The target is a four helix bundle protein from Sphingobacteriaceae.

Target sequence: MRDFKKLEVWKKSHELNLFVYSNLLPKFPLSEHQDLLSQTKKAAFAISSNIVKGCGKFREVDFALYLEAALGAVYELEFCCLLSSDLAYFNSDEQLKTTQLLDEVKAMLIGIIRKINNKRSAGDKRFSLTGL

Starting antibody Fv (heavy chain HC and light chain LC, each numbered sequentially): VH: DVQLQESGPSLVKPSQTLSLTCSVTGDSITSRDLSWIRKFPGNRLEYMGYVNRHGVPRYNPSLKSRISITRDTSKNQYYLDLNSVTTEDTATYYCANDDGYYWGQGTLVTVSA VL: DIVLTQSPATLSVTPGNSVSLSCRASQSVSSFLHWYQQKSHESPRLLIKYASTLLSGIPSRFSGSGSGTDFTLSINSVETEDFGMYFCQQTFYFPYTFGGGTKLEIK

In silico complex, binder last:
């Protein structure tokens, strides 16, 4: 188990969430408040919340599954932001900064997941040699 | 070329409503957010709020229910209303685009009896 | 609200010399820190956006650096047209806030 407040990936995801809530959500028109705004908000929250849930797991394989769910939420937020920019709800500077924050979190998640998967591959080789 | 210009009264009595207009030329106001900022005597700047390019406003909590920012897209104008003013609302008032690229010239509003 | 503390309050410089202006945030604002210049009887003019991005039309002697809580505006070889007030602004947390300003004046 891990203290999520000490994880750099969680700290960056928290920064991303604060930016989304403070700077992006207010840019949506009222017509989107139950639609694209809601989807954007949910995707941003899910990034941090899945990292936190993973920190409550004893096994590294279970932690990695929650990090993969967080990565999926990163892609969903990226899609929401691209759509919002194409609909002219965000200007080019807002889109650029959002992409920079998203890419930082994405890279951190991928790095951690790869480290865990490499350890599992090495362990699996040893277990496969035991046979029946 | 984008230009913003504030207009309205230069003197307002305490307890009245301060009402200002920001007129925009060279661009449609539906393409940008608009902010209201004020500069107090002593060079302190305060961000009052904005209205986004879809007409949704957001206000500094320090102004609570006293502030209203609206627009009229047919006139290409934005409006600031500040209710129940006191002498502490004496400031130069600016309208500016959300990116900070274009500012009005500012208008000094004095609140005094 | 995020407090931005600018230092020094006044900076006296001989034209041709270089200066650095400081802006410190009460908590991290990431890179969402912008620099404005305001001369007497003029409106604020945006110089630098997102800590280090110089706006088109702003002389290359201006530069910005920093992230998080500590930010610097640098002016290499100050010219007479550079004298005036400089403000930092954060746009990471609403309400957006400005620093108290640094007055750049001739020595």

Every structure here is predicted, and every verdict on binding is computed from those structures rather than measured.

## Round 1: HC D98M/LC S31N

The first mutations are HC D98M/LC S31N, and predicted binding worsens. In the starting design, HC D98 hydrogen bonds to target N91, and LC S31 to target K97. Methionine is a poor substitute for a hydrogen-bonding carboxylate, but the variant cannot be placed reliably on the target, so its contacts are unknown. The starting sequence remains the working design.

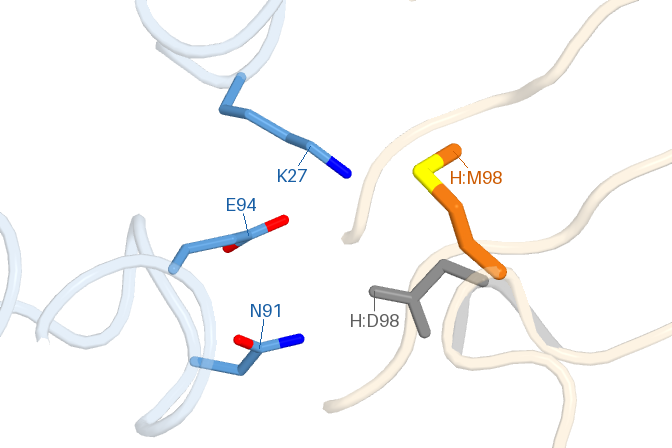
HC D98M is overlaid on the earlier pose near target K27, N91 and E94, with the old side chain gray, the new one orange and the target blue. In every panel, a dashed line is a polar contact in that particular model; a bond that most other predictions lack is treated as absent in the text.

## Round 2: LC F32N

The LC F32N variant is predicted to be a much stronger binder than the working design. In CDR-L1, phenylalanine lies against target F19, K97 and L101. Asparagine keeps only K97, but now hydrogen bonds to it, and LC S30 gains a bond to the same lysine. A small amide probably suits this charged side chain better than a ring does. The mutation is carried forward.

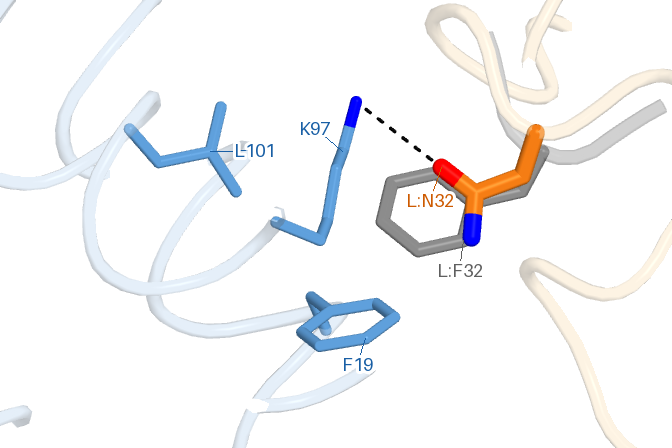
LC F32N is shown with target F19, K97 and L101.

## Round 3: LC S30N/LC F94Q

Set against the working design, LC S30N/LC F94Q is expected to bind far more weakly. Beforehand, LC S30 hydrogen bonds to target E15 and K97, while the LC F94 backbone bonds to target S22. The variant's position on the target is uncertain, so neither mutation can be singled out. Both are dropped.

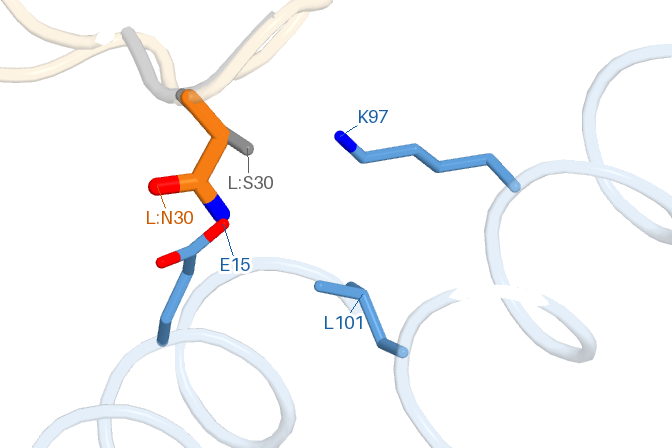
LC S30N is overlaid on the earlier pose beside target E15, K97 and L101.

## Round 4: HC R32Q/LC N32L

With HC R32Q/LC N32L, the modelled interaction loses much of its strength. Neither residue at HC 32 has a lasting target contact. LC L32 rests against target F19 and K97 but cannot hydrogen bond to the lysine, and the bonds from LC F94 to target S22 and LC Y96 to target N23 also disappear. The leucine is the likelier cause, and the pair is discarded.

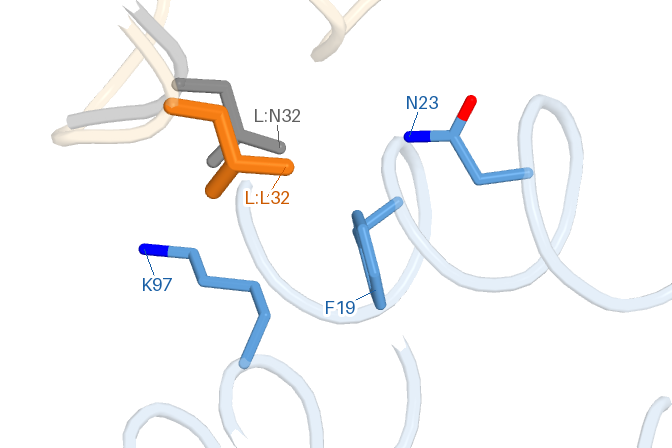
LC N32L is shown with target F19, N23 and K97.

## Round 5: LC F92Y/LC Y96H

Next comes LC F92Y/LC Y96H, and predicted binding falls sharply. In the working design's CDR-L3, LC F92 covers target E15, L18 and F19, and LC Y96 hydrogen bonds to target N23. An added hydroxyl may fit poorly at the first site, or histidine may fall short at the second, but there is no dependable model of the complex to check. Neither is kept.

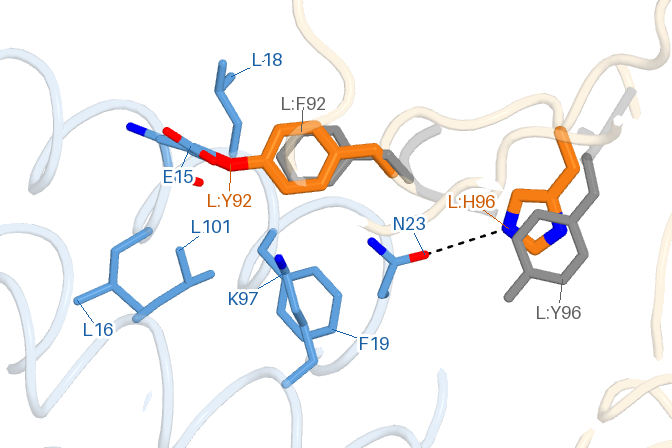
LC F92Y/LC Y96H is shown with target E15, L16, L18, F19, N23, K97 and L101.

## Round 6: LC S30Q/LC N32L

The LC S30Q/LC N32L variant is computed to be a far weaker binder. LC Q30 still touches target E15 but loses serine's hydrogen bonds to target E15 and K97. LC L32 again trades a bond to that lysine for nonpolar contact with target F19. Stripping the lysine of two partners plausibly explains the loss, and the working design stands.

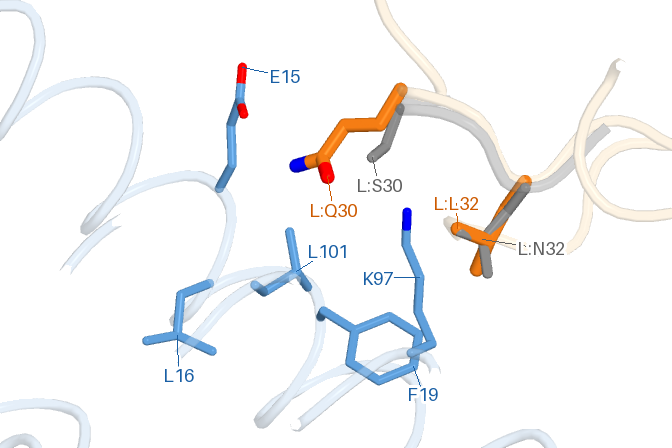
LC S30Q/LC N32L is shown with target E15, L16, F19, K97 and L101.

## Round 7: HC Y50S/HC R53Q

Compared with the working design, HC Y50S/HC R53Q is predicted to bind about equally well. HC S50 gives up tyrosine's contact with target K27, while HC Q53 keeps target A88 but no longer reaches target N91. HC V56 picks up target K27 and F28, which may compensate. The pair is not adopted.

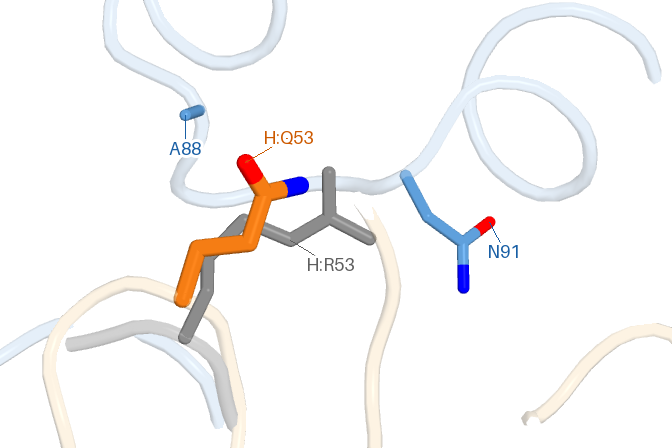
HC R53Q is shown with target A88 and N91.

## Round 8: LC S30G/LC S31T

The interaction made by LC S30G/LC S31T is predicted to weaken greatly. LC T31 preserves a hydroxyl and the hydrogen bond to target K97. LC G30, lacking a side chain, loses both of serine's bonds and only grazes target E15. That points toward the glycine, though the pairing prevents proof. Both are set aside.

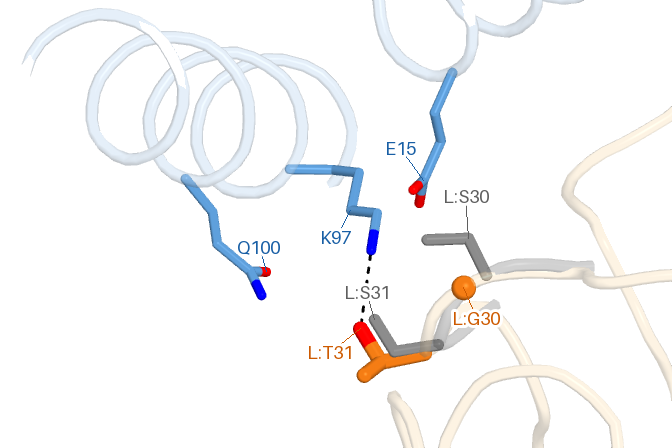
LC S30G/LC S31T is shown with target E15, K97 and Q100.

## Round 9: LC F92L

This round tests LC F92L, and computed binding drops steeply. Leucine retains contact with target L18 and the backbone bond to target S22, but loses target E15 and F19 and the backbone bond to target N23. Hydrophobicity alone seems insufficient, since the broad phenyl ring spans a helical surface that leucine cannot. LC F92 stays.

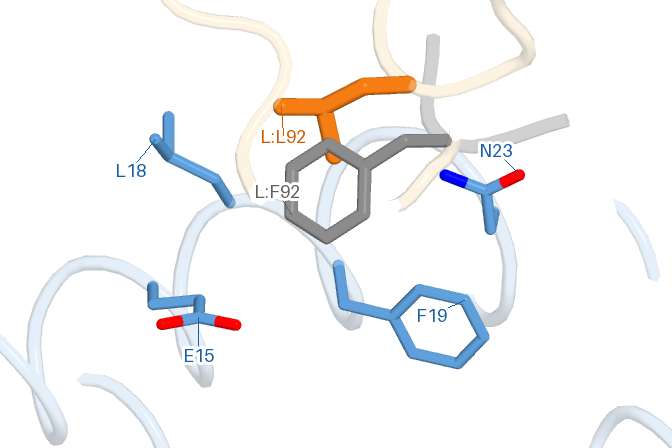
LC F92L is shown with target E15, L18, F19 and N23.

## Round 10: LC N32L

The LC N32L variant is predicted to be a much weaker binder. Leucine contacts target F19 and K97, but asparagine's hydrogen bond to the lysine goes, as does the one from LC S30. This mutation alone could therefore account for rounds 4 and 6. With phenylalanine also faring poorly, the site appears to need a polar partner for the lysine. LC N32 stays.

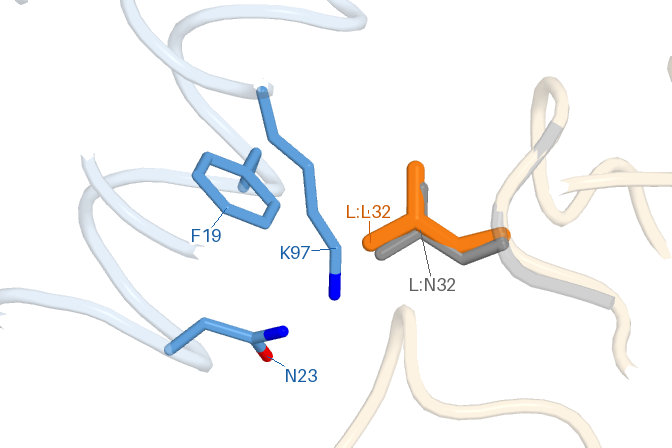
LC N32L is shown with target F19, N23 and K97.

## Round 11: HC H54N/LC Y93F

Set against the working design, HC H54N/LC Y93F is a stronger binder in the prediction. HC N54 stays against target Y89 but loses histidine's hydrogen bonds to the backbone of target L87 and A88. LC F93 rests on target L18, just as tyrosine does. These contacts do not explain the gain, and neither mutation can take sole credit. Both enter the working design.

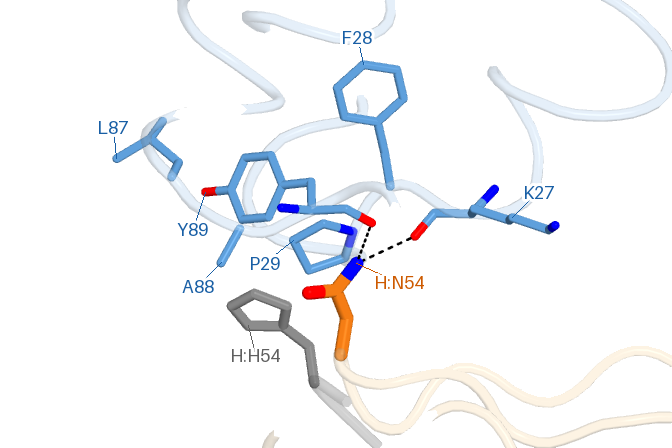
HC H54N is shown with target K27, F28, P29, L87, A88 and Y89.

## Round 12: HC R32Q

With HC R32Q, the modelled interaction keeps roughly the same strength. Neither side chain engages the target consistently. Elsewhere, HC D33 gains a hydrogen bond to target N91, while HC D99 comes near the like-charged target D93, effects that may offset each other. The mutation is not taken up.

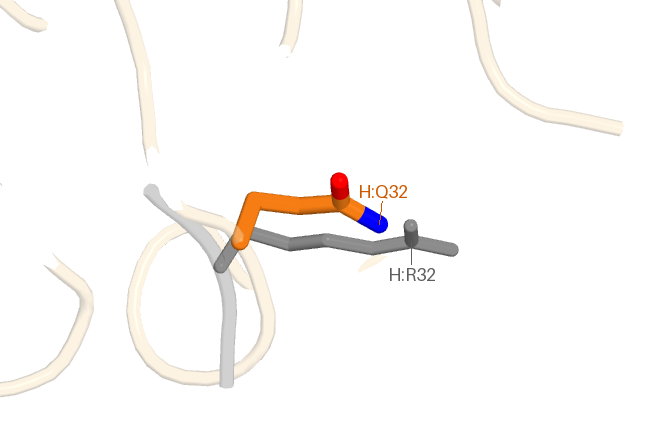
HC R32Q is shown, with no target residue near enough to draw.

## Round 13: HC N54V

Here the mutation is HC N54V, and predicted binding improves. In CDR-H2, asparagine touches only target Y89, whereas valine lies against both A88 and Y89. A compact nonpolar side chain probably suits the methyl group and ring of this target loop. HC D33 also gains a hydrogen bond to target N91. The valine is carried forward.

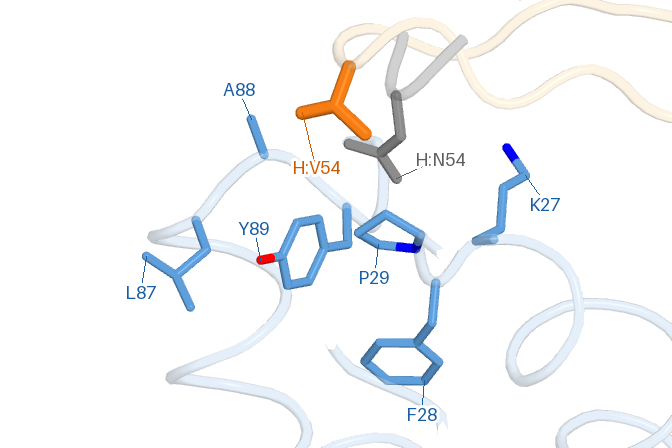
HC N54V is shown with target K27, F28, P29, L87, A88 and Y89.

## Round 14: HC Y50T/LC S30Y

The HC Y50T/LC S30Y variant is expected to bind more weakly than the working design. HC T50 loses contact with target K27. LC Y30 touches target E15 but forms neither of serine's hydrogen bonds. Since shrinking HC Y50 is tolerated in round 7, losing the serine is the likelier cause. Both mutations are dropped.

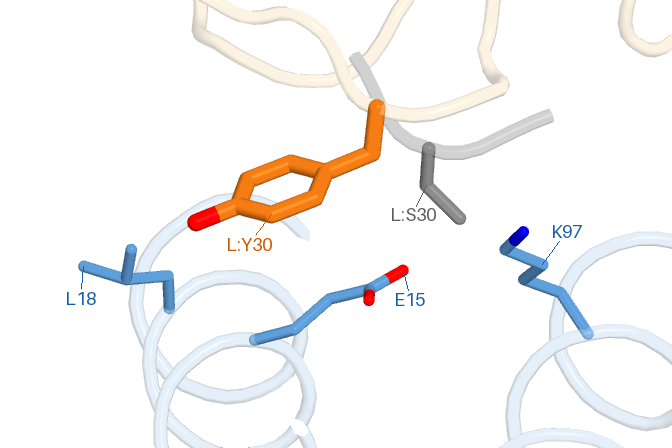
LC S30Y is shown with target E15, L18 and K97.

## Round 15: HC D33E/LC F93M

Compared with the working design, HC D33E/LC F93M is predicted to be an equivalent binder. Glutamate keeps the salt bridge to target K27 and the hydrogen bond to target N91, and still sits near the like-charged target E94. Methionine keeps target L18 and adds S22. HC D98, however, loses its hold on target N91, perhaps cancelling any gain. The working design is unchanged.

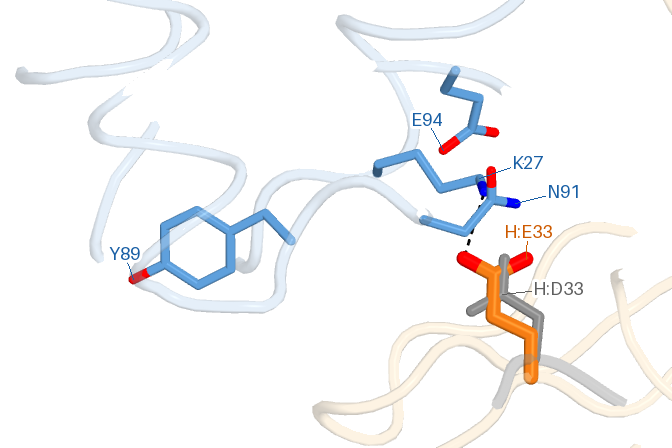
HC D33E is shown with target K27, Y89, N91 and E94.

## What the predictions favor

The best design comes from round 13 and carries HC H54V/LC F32N/LC Y93F. It has a confidently modelled interface and is predicted to bind far better than the start.

Final sequence: VH: DVQLQESGPSLVKPSQTLSLTCSVTGDSITSRDLSWIRKFPGNRLEYMGYVNRVGVPRYNPSLKSRISITRDTSKNQYYLDLNSVTTEDTATYYCANDDGYYWGQGTLVTVSA VL: DIVLTQSPATLSVTPGNSVSLSCRASQSVSSNLHWYQQKSHESPRLLIKYASTLLSGIPSRFSGSGSGTDFTLSINSVETEDFGMYFCQQTFFFPYTFGGGTKLEIK

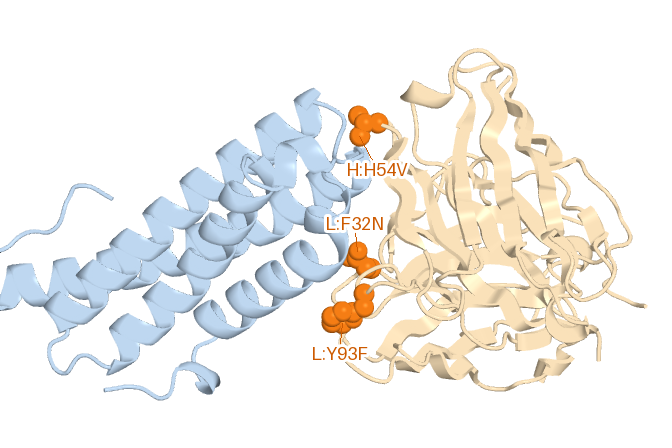
The final complex is shown with the target pale blue, the binder pale orange and the mutated side chains as orange spheres.

Above all, the predictions favor small polar side chains around target K97: serine at LC 30, serine at LC 31 and asparagine at LC 32. They also favor phenylalanine at LC 92, across target E15, L18 and F19, and valine at HC 54, against target A88 and Y89.

The best design also keeps salt bridges from HC D33 to target K27 and LC K49 to target D93, and hydrogen bonds from HC D98 to target N91 and LC Y96 to target N23, though none is tested alone. HC 32, HC 50, HC 53 and LC 93 appear more forgiving.

The predictions argue against hydrophobic residues at LC 32 and against leucine at LC 92. Replacing LC S30 also looks risky, since every variant that does so fares worse, although each carries a second mutation.